# Nanobody contacts with dual specificity protein phosphatase 22

The target is the tyrosine-protein phosphatase domain of dual specificity protein phosphatase 22 from Xenopus laevis.

Target sequence: GMNKILTGLFLGNFKDARDVEQLHKNNITHILSIHDSARPMLEGMKYLCIPASDSPSQNLIQHFKDSIAFIHECRLKGEGCLVHCLAGVSRSVTLVVAYVMTVTDFGWEDSLSAVRGARTCANPNMGFQKQLEDFGKCEVH

Starting nanobody, numbered sequentially along the chain: QLQLVESGGGLVQAGGSMRLSCAASRNVEFMLMGWHRQAPGKQRELVAKIFENITYYADSVKGRFTISRDNTKNTVYLQMNSLKVEDTAVYYCAAKDFPNGNRYWGQGTQVTVSS

Predicted complex (target, then binder):
């Protein structure tokens, strides 16, 4: 199932993104989908879809600002945002870690640790970890 | 537009405990809240911060200090246990909003730890 990271912020896999009963239970109104074939699937949901592979060379940092804004807008409404990829391990986790870094001023390691506390399988690939580290350096001025 | 008022500082014996409070003038639920301190002749340093259930502590206070919040009272707390003389400082409450990143500071409260 999907895991709650913060009030109104959830991480999950592709099955979770299609589980209408769980989506309703968690008041999900926004779905951020990041995987190779990401596209809107359910009516009545607001989508942000990012086609991306789980490859160390895949550029995710270019999507951080829009992803952060999408997540935060939903949370401010008091609603739920599901961020997912296929397995809910690497691509979606990377976006949620970037969000946590932004709202807490944590570095990427502490932010990933906080996410792992809620979803133990969270494990961005090494390229994504490097991009999270770079993102943290760009915000510190 | 946001006011932070600290209370609870004072004089305490080494090994003692003290609890600081920070009352916010409005809802701070979606803000990063924290405590910083500035000892005489030193730069202001982060002590602890909290966002929802996510907390951080400086290594020098880890295991001795606890940050917490009560959103129904718009209040943030710093419980300080096993106090040391080196903890003597002015303690400041801080808030940071998102997305603008505006930072707000309280007036500070003096904590003095005597040996």
């Amino acid at each position: 199932g999907m895991n709650k990271i913060l009030t109104g912020l959830f991480l999950g896999n592709f099955k979770d993104a299609r589980d209408v009963e769980q989506l309703h239970k968690n008041n999900i109104t926004h779905i951020l989908s990041i995987h190779d074939s990401a596209r809107p699937m359910l009516e009545g949901m607001k989508y942000l879809c990012i086609p991306a592979s789980d490859s160390p060379s895949q550029n995710l940092i270019q999507h951080f600002k829009d992803s952060i804004a999408f997540i935060h807008e939903c949370r401010l409404k008091g609603e739920g945002c599901l961020v997912h990829c296929l397995a809910g391990v690497s691509r979606s986790v990377t976006l949620v870690v970037a969000y946590v870094m932004t709202v807490t001023d944590f570095g990427w390691e502490d932010s990933l640790s906080a996410v792992r506390g809620a979803r133990t399988c969270a494990n961005p690939n090494m390229g994504f970890q490097k991009q999270l580290e770079d993102f943290g350096k760009c915000e510190v001025h | 537009q946001l006011q932070l008022v600290e209370s609870g500082g004072g004089l305490v014996q080494a090994g003692g405990s003290m609890r600081l409070s920070c009352a916010a003038s409005r809802n701070v639920e979606f803000m990063l809240m924290g405590w910083h301190r500035q000892a005489p002749g030193k730069q202001r340093e982060l002590v602890a911060k909290i966002f929802e259930n996510i907390t951080y502590y400086a290594d020098s206070v880890k295991g001795r200090f606890t940050i917490s919040r009560d959103n129904t009272k718009n209040t943030v707390y710093l419980q300080m246990n096993s106090l040391k003389v080196e903890d003597t400082a002015v303690y400041y409450c801080a808030a940071k909003d998102f997305p603008n990143g505006n930072r707000y500071w309280g007036q500070g409260t003096q904590v003095t730890v005597s040996s």

All structures and binding outcomes described here come from computation, and none has been measured.

## CDR1 against target Arg75 and Leu76

The first design applies F30L/N53D to the starting nanobody, which serves as the template until a design improves on it. There is reason to expect slightly weaker binding. In CDR1, Leu30 rests against target Arg75 and Leu76 as Phe30 does. In CDR2, Asn53 grazes target Ile5 and Leu6, whereas Asp53 finds no lasting partner. The smaller side chain or the new charge could account for the difference.

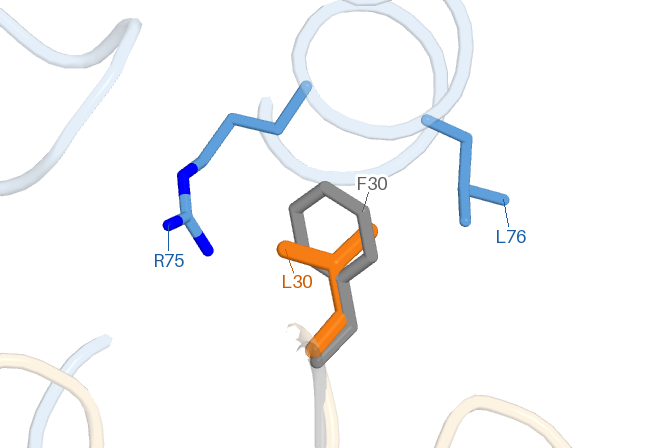
F30L beside target Arg75 and Leu76, with the old side chain in gray, the new one in orange and target residues in blue. Here and below, any dashes link polar atoms that lie close in one sampled model; the text counts only contacts that most of the models share.

Under F30L/K96L, predicted binding is worse than the template's. In CDR3, Lys96 lies against target Asp105 and forms a salt bridge with it, while the uncharged Leu96 hardly reaches it. Leu30 retains target Leu76 but loses Arg75. The missing charge pair is a plausible cost, although the two edits cannot be separated.

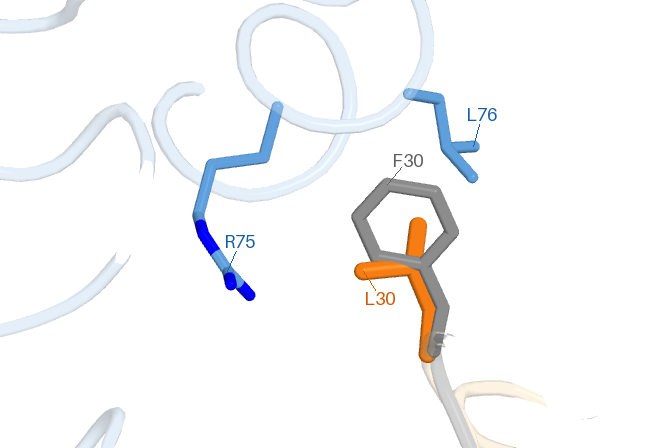
The F30L edit with target Arg75 and Leu76.

The F30L/P99T design looks, in the model, like a worse binder than the template. Leu30 again loses target Arg75. Pro99 has no stable contact, and Thr99 only brushes target His72. Proline restricts the backbone, so replacing it may loosen CDR3, which would fit the neighbouring Phe98 losing its contact with target Ile68.

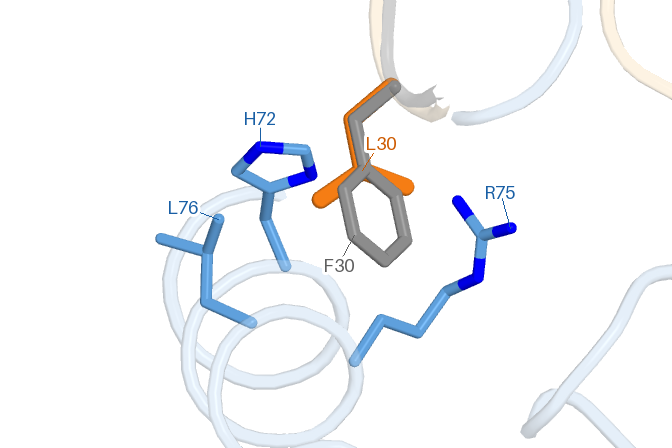
The F30L edit with target His72, Arg75 and Leu76.

There is reason to expect that F30W/K96D weakens binding. The larger Trp30 keeps target Arg75 and Leu76 and adds Thr7, but Asp96 gives up the salt bridge to target Asp105. Binder Lys49 pairs with that aspartate instead, while binder Ile54 leaves target Leu6 and Ala114. An acid probably suits position 96 poorly, since the nearby target residue is also negative.

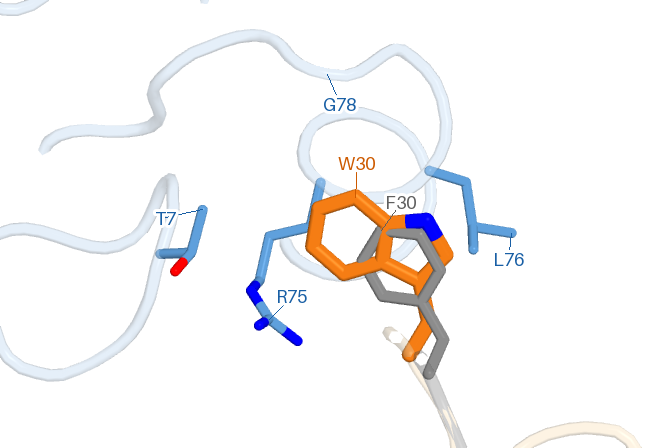
F30W among target Thr7, Arg75, Leu76 and Gly78.

## Polar contacts at target Thr7, Arg75 and Asp105

Under E52Q/F98T, computed binding is worse. Gln52 preserves the hydrogen bonds from Glu52 to target Thr7, but loses the packing against Leu6 and Thr7 and reduces the salt bridge with Arg75 to a hydrogen bond. Phe98 spans target Ile68, His72 and Thr102, whereas the small Thr98 meets only target Val103. The lost charge and the lost ring may both contribute.

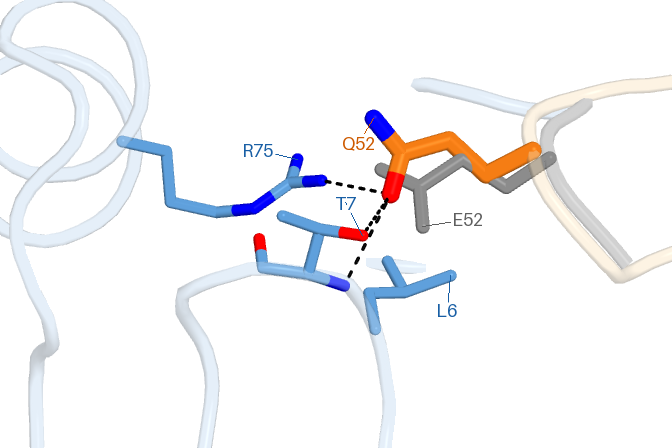
E52Q beside target Leu6, Thr7 and Arg75.

The F30L/E52D design is probably a worse binder than the template, as modelled. Leu30 holds target Arg75 and Leu76. Asp52 keeps the packing against target Leu6 and Thr7 and the hydrogen bonds to Thr7, but this shorter acid makes no salt bridge with Arg75 here. Either edit could be responsible.

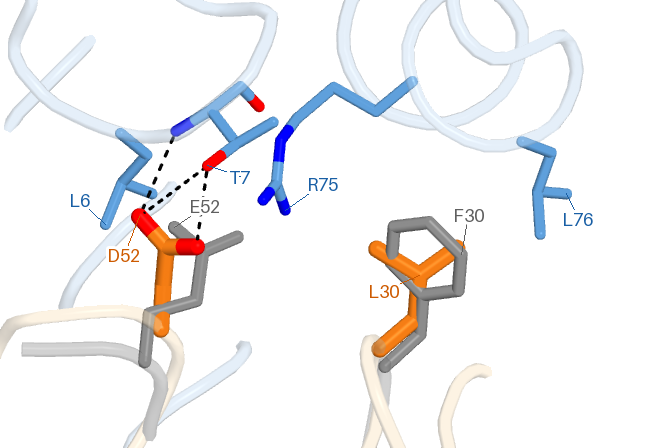
E52D and F30L with target Leu6, Thr7, Arg75 and Leu76.

K96R is expected to make binding neither stronger nor weaker. Arg96 retains the salt bridge to target Asp105 without the close packing of Lys96, which suggests that positive charge matters more here than the exact shape carrying it. The starting nanobody remains the template.

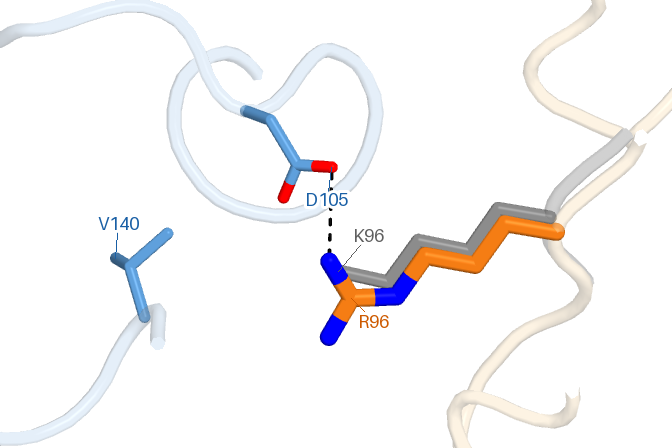
K96R with target Asp105 and Val140.

## CDR2 across target Leu6, Phe106 and Asp110

Under Y56K/F98Y, predicted binding is better, and this design becomes the template. Lys56 lies against target Phe106 as Tyr56 does, and adds a salt bridge to Asp110 on a target helix. Lysine can offer its hydrocarbon stem to the ring and its charged tip to the acid. Tyr98 keeps the contacts of Phe98 with target Ile68, His72 and Thr102. The salt bridge is the visible difference, but the gain belongs to the pair of edits.

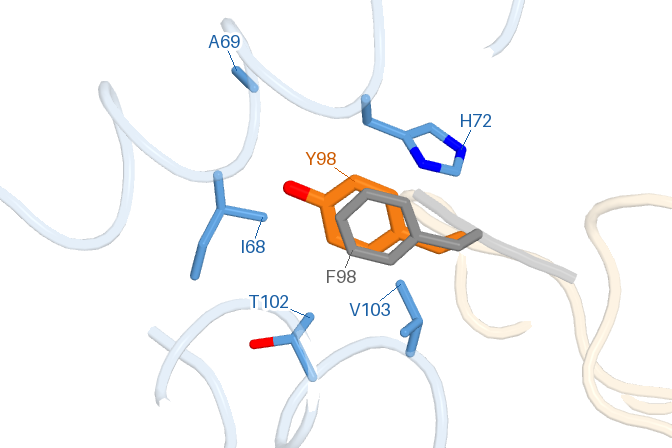
F98Y among target Ile68, Ala69, His72, Thr102 and Val103.

The E52D design looks like neither a better nor a worse binder than the new template in the prediction, so Glu52 stays. Asp52 loses its packing against target Thr7 but keeps the hydrogen bonds, the Leu6 contact and, this time, the salt bridge to Arg75. In this setting either acid appears adequate.

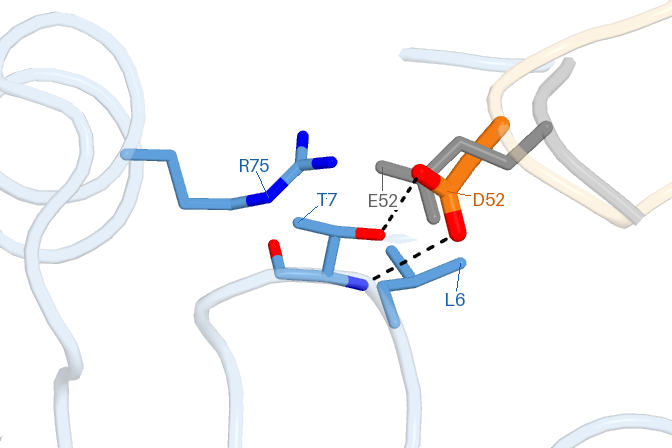
E52D beside target Leu6, Thr7 and Arg75.

There is reason to expect that F30M/I54M strengthens binding, and both edits enter the template. Met30 maintains the contacts with target Arg75 and Leu76. Met54 keeps those of Ile54 with target Leu6, Phe106 and Ala114, and also reaches Val100. A flexible, unbranched side chain may fit this hydrophobic patch better, though neither methionine is tested alone.

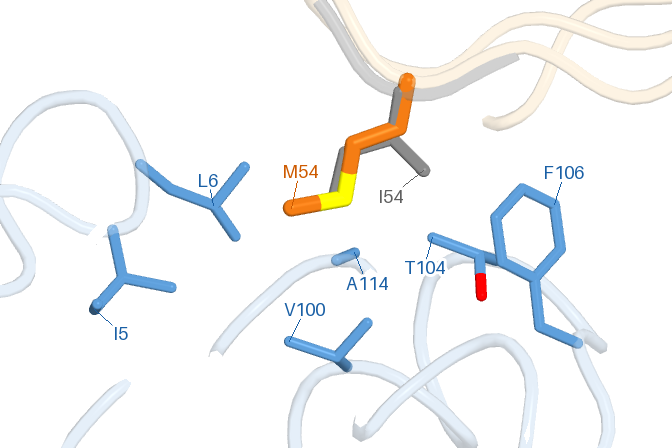
I54M among target Ile5, Leu6, Val100, Thr104, Phe106 and Ala114.

Under K49W/K56Q, modelled binding is worse. Trp49 still touches target Phe106 but lacks the hydrogen bonds that Lys49 donates to the backbone of target Thr104 and Asp105. Gln56 stays against target Phe106 and Asp110, with a hydrogen bond in place of the salt bridge. Binder Met54 also loses target Phe106. The bulky indole may disturb its neighbours, and a neutral amide is probably a weaker partner for the acid.

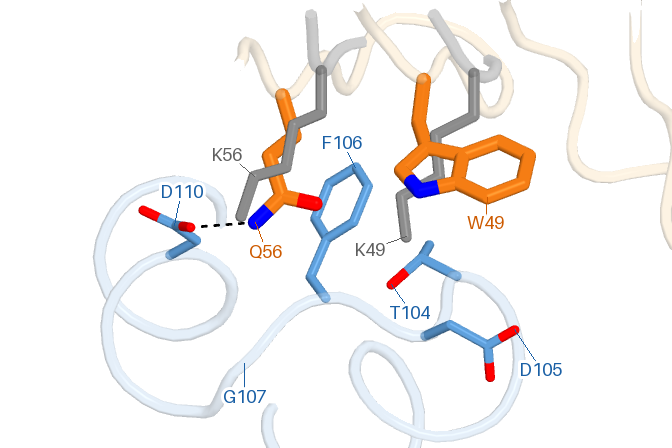
K56Q and K49W with target Thr104, Asp105, Phe106 and Asp110.

The K56D/Y98F design is predicted to be a worse binder than the template. Asp56 remains against target Phe106 but places a negative charge near Asp110, presumably turning attraction into repulsion. Phe98 contacts target Thr102 and Val103, losing the Ile68 and His72 contacts of Tyr98. Phenylalanine reaches both of those residues in the starting nanobody, so the missing hydroxyl is not a sufficient explanation for this shift.

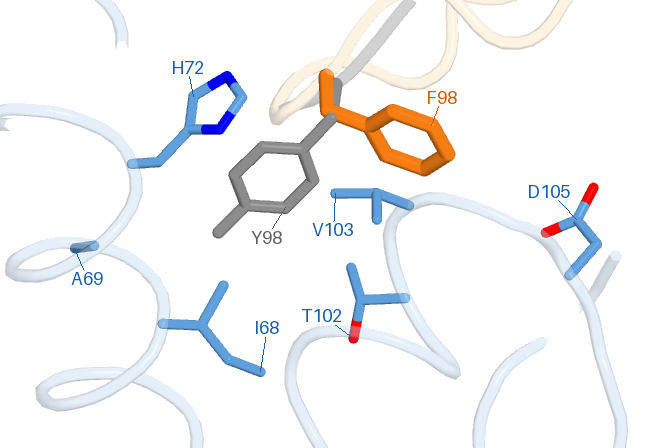
Y98F among target Ile68, His72, Thr102, Val103 and Asp105.

Weaker binding is also expected from M54L/K56F. Leu54 meets the same target residues as Met54, namely Leu6, Val100, Phe106 and Ala114. Phe56 rests against target Phe106 and Asp110 but has no charge with which to pair the acid. The lost salt bridge is the clearest change, although a poorer fit of leucine cannot be excluded.

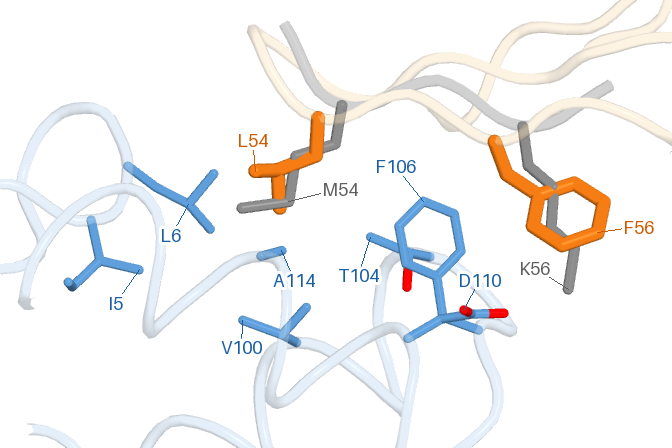
M54L and K56F with target Leu6, Val100, Phe106, Asp110 and Ala114.

Under K56A alone, predicted binding is worse. Ala56 still touches target Phe106, the salt bridge to Asp110 disappears, and no contact changes elsewhere. This design isolates the value of Lys56 and supports the inference that touching the target's ring is not enough without a charge that reaches the acid.

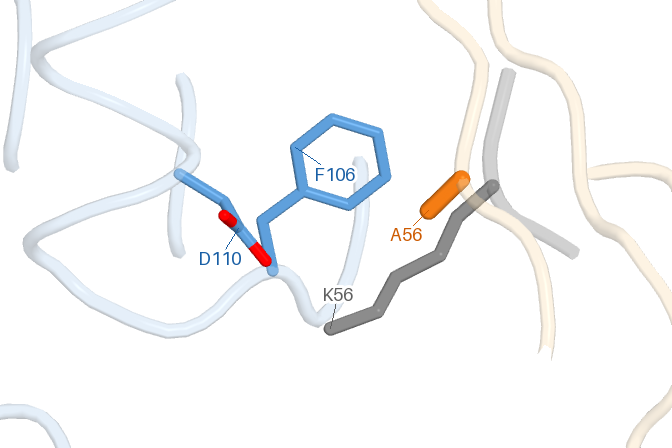
K56A beside target Phe106 and Asp110.

## Around the target's Arg75 helix and Asp105 loop

The M30Q/T55F design looks about as good a binder as the template in the model, and is not carried forward. Gln30 keeps target Leu76 and exchanges packing against Arg75 for a hydrogen bond to it. Phe55, like Thr55, only skims target Phe106. Position 30 seems to tolerate a polar tip, while the added ring at position 55 finds little to engage.

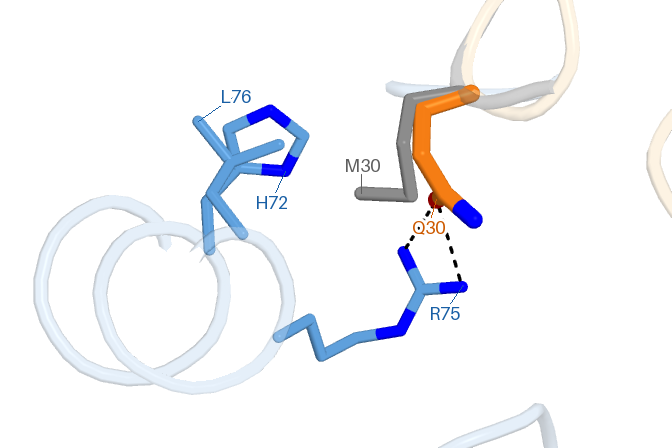
M30Q with target His72, Arg75 and Leu76.

There is reason to expect that M30L/R103T weakens binding. Leu30 keeps target Arg75 and Leu76. Binder Arg103, which forms a salt bridge with target Asp105 in the starting nanobody, only grazes it in this template, and Thr103 has no lasting contact. These small changes do not explain the result well. A poorer fit of leucine and the removal of positive charge near the acid are both possible causes.

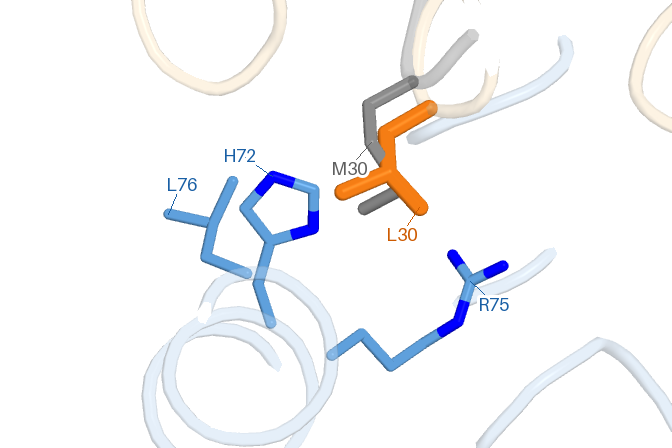
M30L with target His72, Arg75 and Leu76.

Under K49N, computed binding is essentially unaffected, and the template keeps Lys49. Asn49 loses the hydrogen bonds to the backbone of target Thr104 and Asp105 and makes only glancing contact with Thr104 and Phe106. Meanwhile, binder Lys96 gains packing and a backbone hydrogen bond at target His141. The Lys49 bonds may be dispensable, or the new contacts may compensate for them.

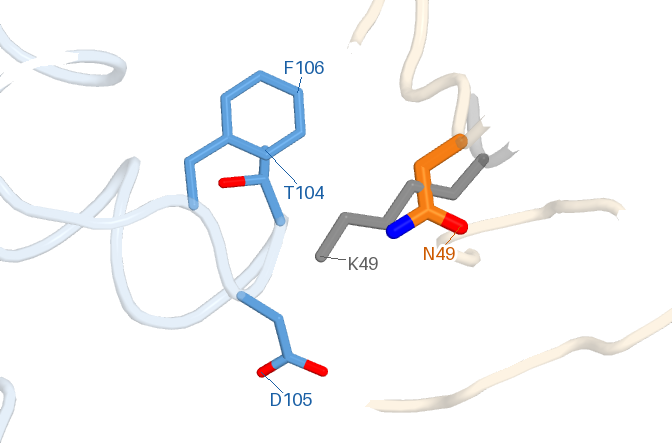
K49N beside target Thr104, Asp105 and Phe106.

The F51Y design is predicted to be a better binder than the template and replaces it. Tyr51, in CDR2, preserves the packing of Phe51 against target Leu6, Val103 and Thr104 and adds a hydrogen bond to Arg75. Since the added hydroxyl is the only chemical change, the gain probably comes from engaging the arginine while the ring keeps its contacts.

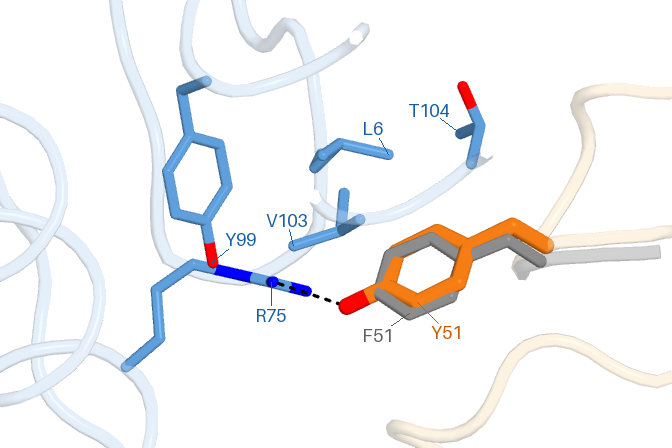
F51Y among target Leu6, Arg75, Tyr99, Val103 and Thr104.

## The interface as a whole

The best design overall carries F30M/F51Y/I54M/Y56K/F98Y. It is predicted to bind far better than the starting nanobody, and its interface is modelled with confidence.

Final sequence: QLQLVESGGGLVQAGGSMRLSCAASRNVEMMLMGWHRQAPGKQRELVAKIYENMTKYADSVKGRFTISRDNTKNTVYLQMNSLKVEDTAVYYCAAKDYPNGNRYWGQGTQVTVSS

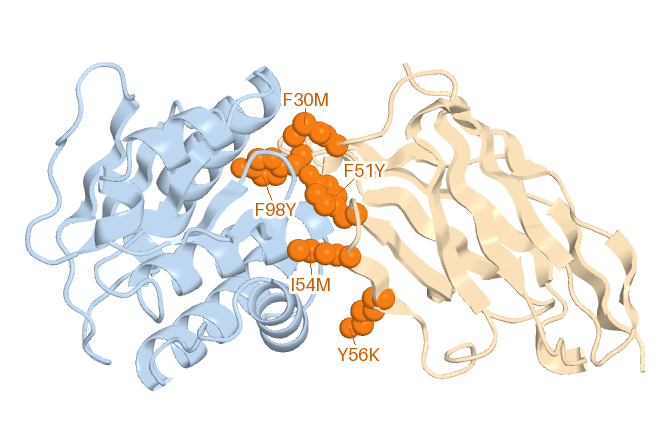
The whole final complex, with the target in pale blue, the binder in pale orange and side chains that differ from the start as orange spheres.

The predictions favor a binder that covers the target's hydrophobic surface and matches the charges around it. CDR2 supplies much of this. Position 51 suits a tyrosine, with its ring against target Leu6 and Val103 and a hydrogen bond to Arg75. Position 54 suits a hydrophobic side chain that reaches target Val100, Phe106 and Ala114, with methionine favored in combination with Met30. Binder Leu32, which is never varied, lies against target Thr104 and Asp105, and an aromatic ring at binder position 98 covers target Ile68, His72 and Thr102.

The favored charges are an acid at binder position 52 for target Thr7 and Arg75, lysine at 56 for target Asp110, and lysine or arginine at 96 for target Asp105. Binder Arg103 also pairs with that last acid in the final model. Among these, the evidence for Lys56 is the most direct.

The predictions argue against neutral or acidic residues at binder positions 56 and 96. More tentatively, because these edits appear only in pairs, they disfavor tryptophan at 30 or 49 and threonine at 98, 99 or 103. Leucine at position 30 is likewise never isolated, but every design carrying it tends toward weaker predicted binding, so methionine is the better supported partner for target Arg75 and Leu76.